The starting design was an antibody Fv directed at the toxin CcdB from Alphaproteobacteria.

Target: MARFDVYRDPRGSENLLLDVQADLLDQFDTRVAVPLLPHQPATAPVKRLNPVFIIDERRYVMHTQLMLAVPAGVLKVRVANLALHRDEITAALDLLFQGF

Starting Fv: VH: EVQLLESGGGLVQPGGSLRLTCATSGFGVEDLSTSWVRQAPGKGLEWVSSYIEIIDQIYYADSVKGRFTISRDNSKSTLSLHMNSLRAEDSALYFCAKLYLDLDTGPPGQSWGQGTLVTVSS VL: DIQMTQSPSTLSASVGDRVTITCRASQSVLVHLAWYQQKPGKAPKLLIYTAKFLQSGVPSRFSGSGSGTEFTLTISSLQPDDFATYYCQHLFIPPYTFGQGTKVEIK

In silico complex, binder last:
């Protein structure tokens, strides 16, 4: 399981989960993930907090403020890795955690 | 807008059962989570259970594990809380609450029902 | 389980006052904290999600801050509509516990 791995929703929906795990907590059976939801043409403008990525020829919005802790066993079907976008992901996370 | 209505509350004896229903109206949103929260008379809010739709996970408070179960109907417009082996301490006003995302507007929304009263009394 | 402790339990204030309510978690919840307002006989209303984001329709005099174990709800200039009970809730690792509440009363 690598940082910035992207997983399919356990129900097999169009939604994805981006693993942003950092050692922020003492708990070991939980991962921190951010929802990646399909980008709609009428959605709000793209912002630094909510970057857009292309995965399998489809646009996904990173909903950074909706990050959640998930059981590690939920993250099973890996479909991509976004390490090449590390700077955008880290910038979005910095906005969330540092309040800047 | 998403609107919620709880039903199924009432007076029941200890050890009895009830089925609460959270009916949802409103479409065009991505469901994020649906929760049951209770409040005993004159007391604070207590989390009871959540269905986290975006990861398909159900969680329960320790005080209700093994006694309460969440289920959904085929239309996905109704979430039910099946309460068994009810105790006096389960007496409360039960709210359902839904967190959702309107993909057209961007920010999340949250709706609460008005609550349904459960009284467990001899 | 993560316990949430609010302070103060009761707060007396006048219209126009700056009000600060704190919420402490027994272990880190990162930024997974929500603030709610509840008036007698009504359902709770979400004010702040993810520690600092203002819910749509909530007046800008409300703000949230904090991360980890320490969180603050601030009302910059208290209005008559703001006399209510306020709750924090963490949404990190289940159980998703609430604080015990802070009642804001008219002085």

Residues are numbered sequentially along each chain. The structures and binding outcomes described here were predicted by computer, not measured.

Both chains gathered around the CcdB segment from H63 to V74. On the VH side, CDR-H2 lay against target L17, P35, L68, V70 and V74, while CDR-H1 and CDR-H3 met at target L66. VL covered target Q65, M67 and A69 and the helix bearing L96 and F97, making hydrogen bonds to the backbone in both regions.

Round 1 tested VH I55F, which ranked far lower than the start. The CDR-H2 isoleucine had nestled among CcdB L17, L68, V70 and V74. With phenylalanine, no reliable binding mode emerged, suggesting that this hydrophobic patch had little room for a rigid ring.

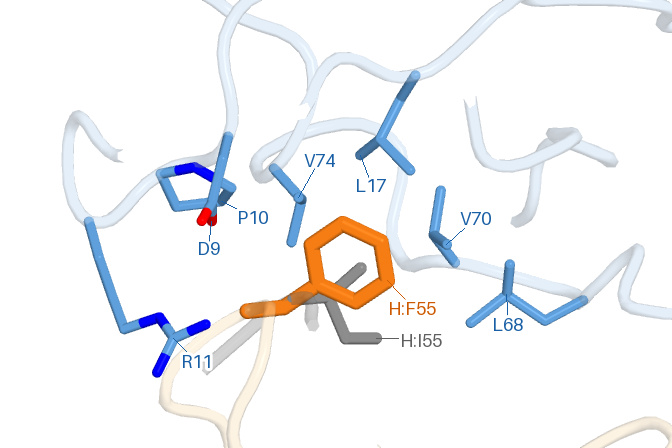
VH I55F overlaid on the earlier pose near CcdB L17, L68, V70 and V74, with the old side chain gray, the new one orange and target residues blue. In every panel, a dashed line is a polar contact in that particular model; the discussion ignores those that don't recur across predictions.

In round 2, VH Y59I lowered predicted affinity sharply. The tyrosine had only grazed CcdB P71, yet the variant could not be placed with confidence. So light a contact does not explain the loss.

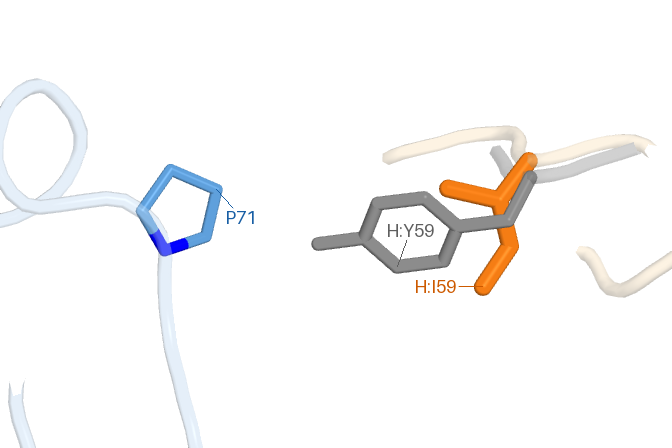
VH Y59I overlaid on the earlier pose beside CcdB P71.

VL T50N, in round 3, was far inferior by the score. The CDR-L2 threonine had rested against CcdB Q65 and hydrogen-bonded to its backbone. Asparagine left the pose uncertain; although also polar, it may have lacked the compact shape needed to do both jobs.

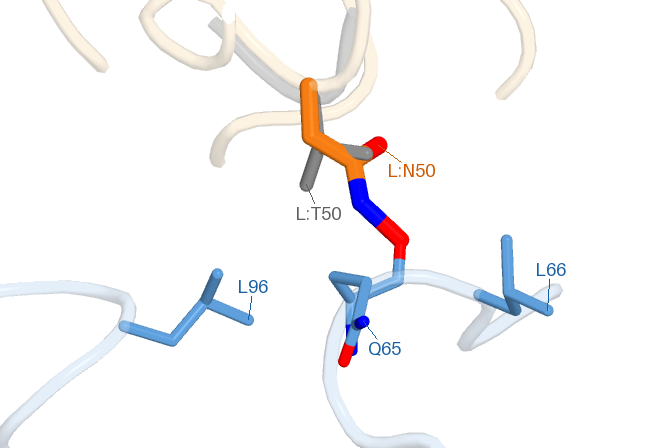
VL T50N with CcdB Q65, L66 and L96.

Round 4 combined VH D104I + VL V31A and ranked far lower. VH D104 had brushed CcdB A42 and T43, and VL V31 had leaned on target L96 and F97. No dependable pose resulted, and this round could not separate the two edits.

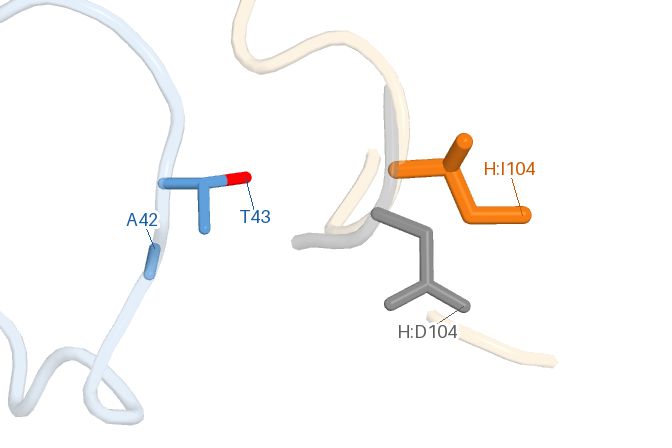
VH D104I near CcdB A42 and T43.

With VH I54M + VL V31A in round 5, predicted affinity rose, and this became the best design so far. Methionine kept the isoleucine's contact with CcdB P35 and also reached L68, plausibly through its longer, flexible side chain. The alanine retained only target F97, which neighboring VL L30 now touched too. Neither edit could take sole credit, but V31A was evidently tolerable here, casting suspicion on D104I in round 4.

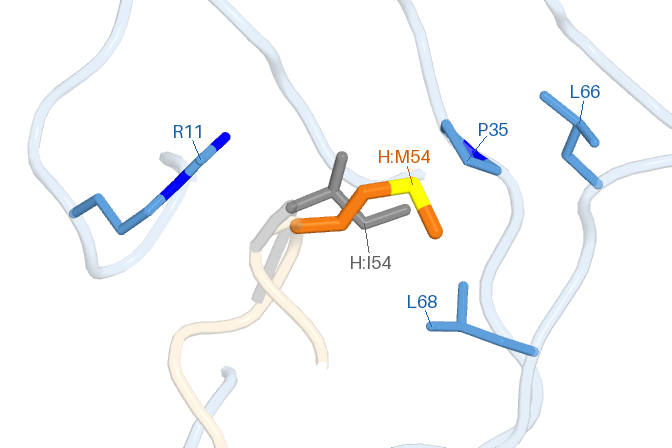
VH I54M with CcdB P35, L66 and L68.

Round 6 added VH Q57Y + VH G106L, which ranked higher still and were both carried forward. Tyrosine lay against CcdB P71, whereas glutamine had by then touched both P71 and V74. Leucine turned the glycine's faint contact with target H63 into real packing. Elsewhere, VL Y49 gained contact with target Q65 and VH I55 lost L68. Aromatic rings pair well with proline, and leucine adds nonpolar surface, so either edit might have helped.

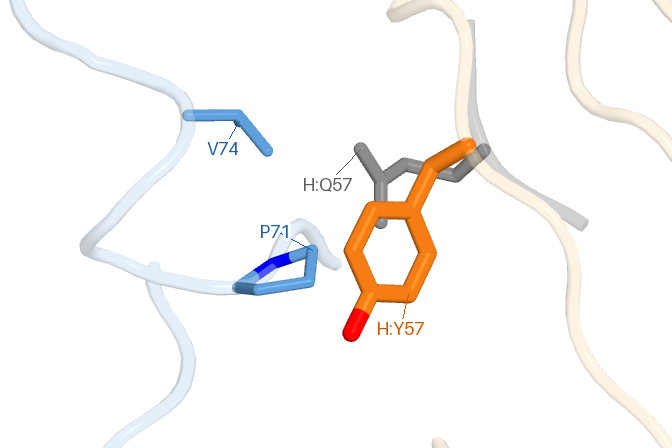
VH Q57Y beside CcdB P71 and V74.

Round 7 brought VL H32L, which was superior by the score and joined the best design so far. Histidine had hydrogen-bonded to the backbone of CcdB M67 and touched M67 and L68. Leucine kept only the packing against M67. A nonpolar neighbor may have suited that methionine better, since a buried hydrogen bond does not always repay the cost of shedding water.

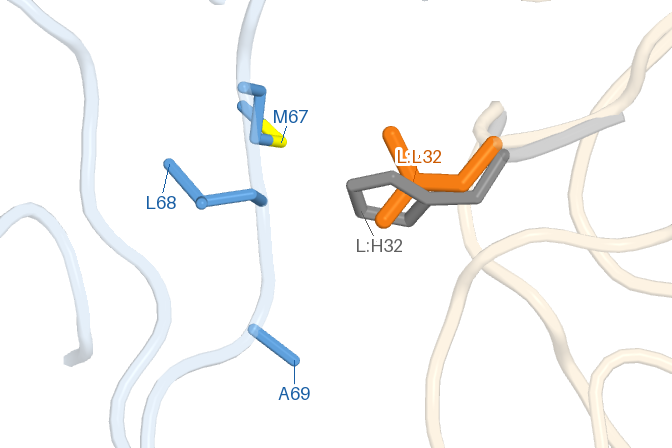
VL H32L with CcdB M67, L68 and A69.

Predicted affinity fell steeply in round 8 with VH L106P + VL L32K. The two leucines had covered CcdB H63 and M67 respectively, and without them no trustworthy pose was found. Proline could have distorted CDR-H3, or lysine could have brought a charge into a nonpolar contact.

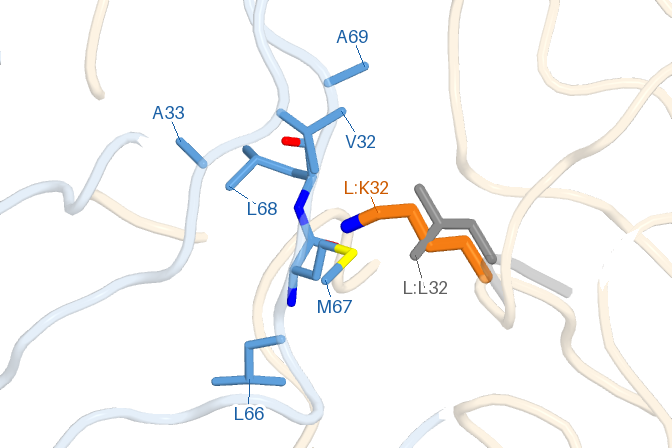
VL L32K overlaid on the earlier pose near CcdB V32, M67 and A69.

Round 9, VH E53N + VL L30F, ranked far below the best design so far. Asparagine preserved a backbone hydrogen bond with CcdB R11 and added packing there, while phenylalanine touched target V32 and F97 as leucine had. VH M54 and L103 picked up contacts, but VH E30 lost its salt bridge to target R11 and its hydrogen bond to N15, and VH L32 left target L66. Those CDR-H1 losses may have outweighed the gains, whichever edit caused them.

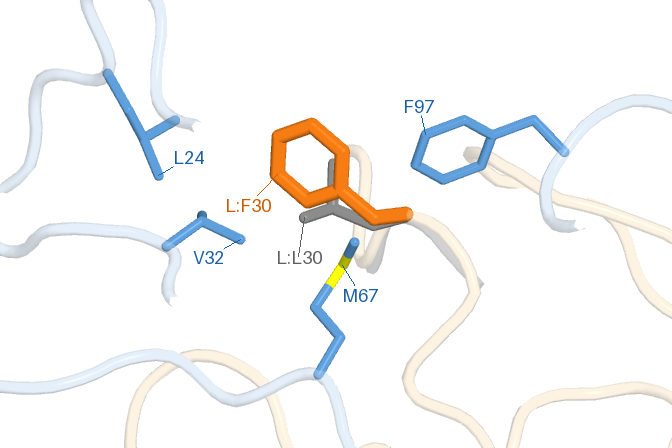
VL L30F with CcdB V32, M67 and F97.

VH M54L left predicted affinity essentially unchanged in round 10, so methionine stayed. Leucine touched the same CcdB residues, P35 and L68, and appeared to be an equivalent nonpolar filler. New contacts from VH I55, D56 and L106 to target L17, R11 and N50, respectively, brought no clear benefit.

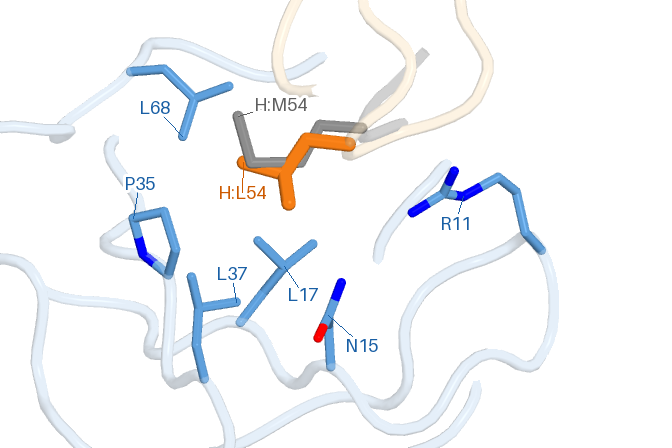
VH M54L with CcdB P35, L37 and L68.

In round 11, VL T50R was far inferior by the score. Arginine kept the hydrogen bond to the backbone of CcdB Q65 and added another at M67, but gave up the threonine's packing against Q65 and L96. Together with T50N, this suggested that a close fit mattered more here than extra polar groups.

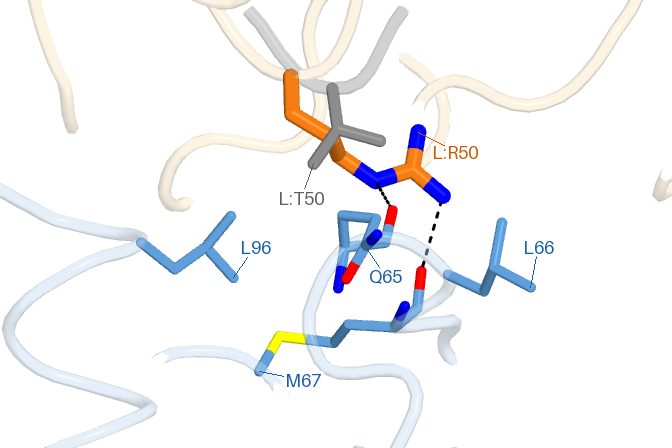
VL T50R with CcdB Q65, M67 and L96.

Round 12 tried VH I55V, and the design ranked lower. Valine still touched CcdB V70 and V74, but with one carbon fewer it probably filled the space less fully. Since phenylalanine had fared much worse in round 1, the site seemed sensitive to size in both directions.

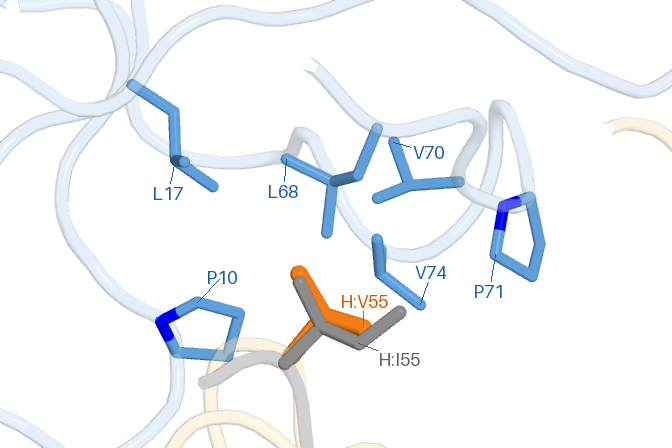
VH I55V with CcdB L17, L68, V70 and V74.

For VH L32I + VL F92P in round 13, predicted affinity dropped a long way. Isoleucine maintained contact with CcdB L66, but proline only skimmed M67, L68 and A69, where phenylalanine had pressed against A69. The Fv shifted, and although VH I55 and Y59 made new contacts, VH M54 lost target L68, VL A31 lost F97 and VL L32 lost M67. Removing the CDR-L3 ring seemed the likelier cause, though it was not tested alone.

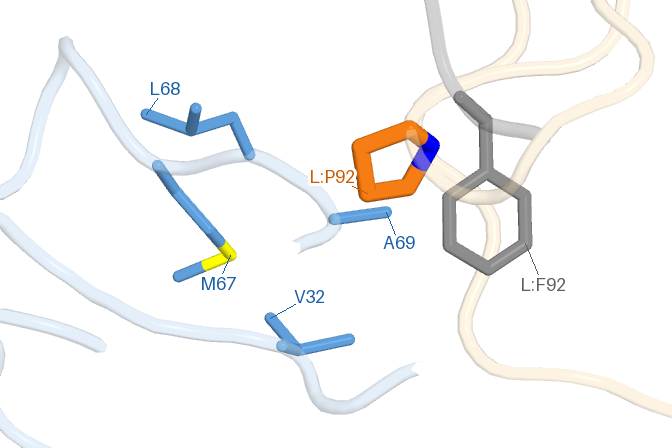
VL F92P with CcdB M67, L68 and A69.

VH P108A, in round 14, ranked about level with the best design so far and was not adopted. Proline had sat against CcdB L66, which alanine scarcely reached. That contact apparently contributed little, perhaps because VH L32 also covered L66.

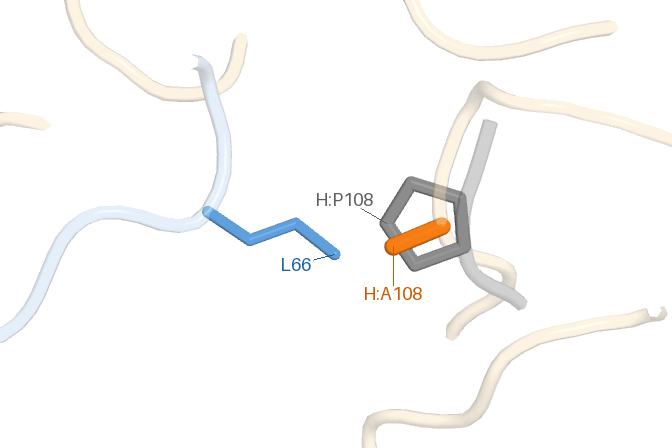
VH P108A beside CcdB L66.

Round 15 paired VL L32W + VL K52I and was far inferior by the score. Leucine had contacted CcdB M67, while lysine had hydrogen-bonded to the backbone of target L95 and L96 and lain along L96 and G99. The variant had no convincing pose. Tryptophan may have been too bulky, and isoleucine's side chain cannot donate hydrogen bonds, so either edit could have been responsible.

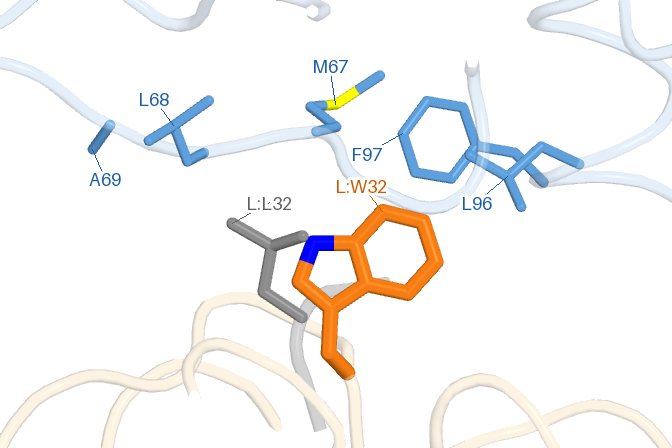
VL L32W with CcdB M67, A69 and F97.

The overall best was the design from round 7, carrying VH I54M + Q57Y + G106L and VL V31A + H32L. It ranked far higher than the start, and its interface was predicted with confidence.

Final Fv: VH: EVQLLESGGGLVQPGGSLRLTCATSGFGVEDLSTSWVRQAPGKGLEWVSSYIEMIDYIYYADSVKGRFTISRDNSKSTLSLHMNSLRAEDSALYFCAKLYLDLDTLPPGQSWGQGTLVTVSS VL: DIQMTQSPSTLSASVGDRVTITCRASQSVLALLAWYQQKPGKAPKLLIYTAKFLQSGVPSRFSGSGSGTEFTLTISSLQPDDFATYYCQHLFIPPYTFGQGTKVEIK

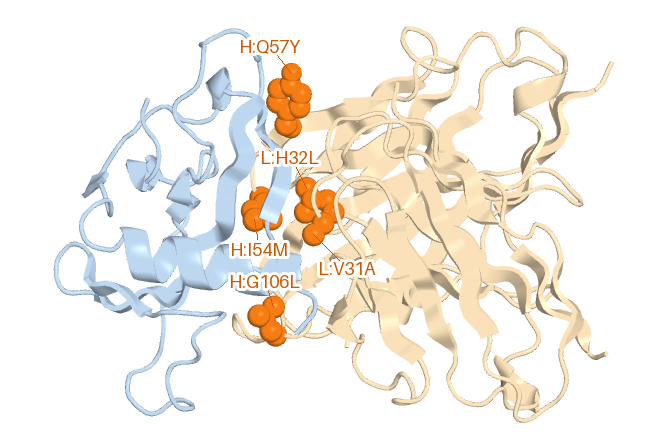
The final complex, with CcdB pale blue, the Fv pale orange and side chains that differ from the start shown as orange spheres.

Against CcdB, the predictions favored well-fitted nonpolar side chains along the segment from H63 to V74. These were isoleucine at VH 55 for target V70 and V74, methionine or leucine at VH 54 for P35 and L68, and leucine at VL 32 for M67. Tyrosine at VH 57 and leucine at VH 106 were favored as a pair, facing target P71 and H63. The best design also retained rings at VH Y59 and VL F92, while alanine was tolerated at VL 31 and VH 108.

Around this packing, the predictions favored keeping compact VL T50 at the backbone of target Q65 and, on less direct evidence, VL K52 at L95 and L96 and VH E30 at R11 and N15. They argued against enlarging or trimming VH I55, lengthening VL T50 or swapping VH Y59 for isoleucine. Charge or great bulk at VL 32, and new prolines at VH 106 or VL 92, were also suspect, though each was tried only alongside another edit.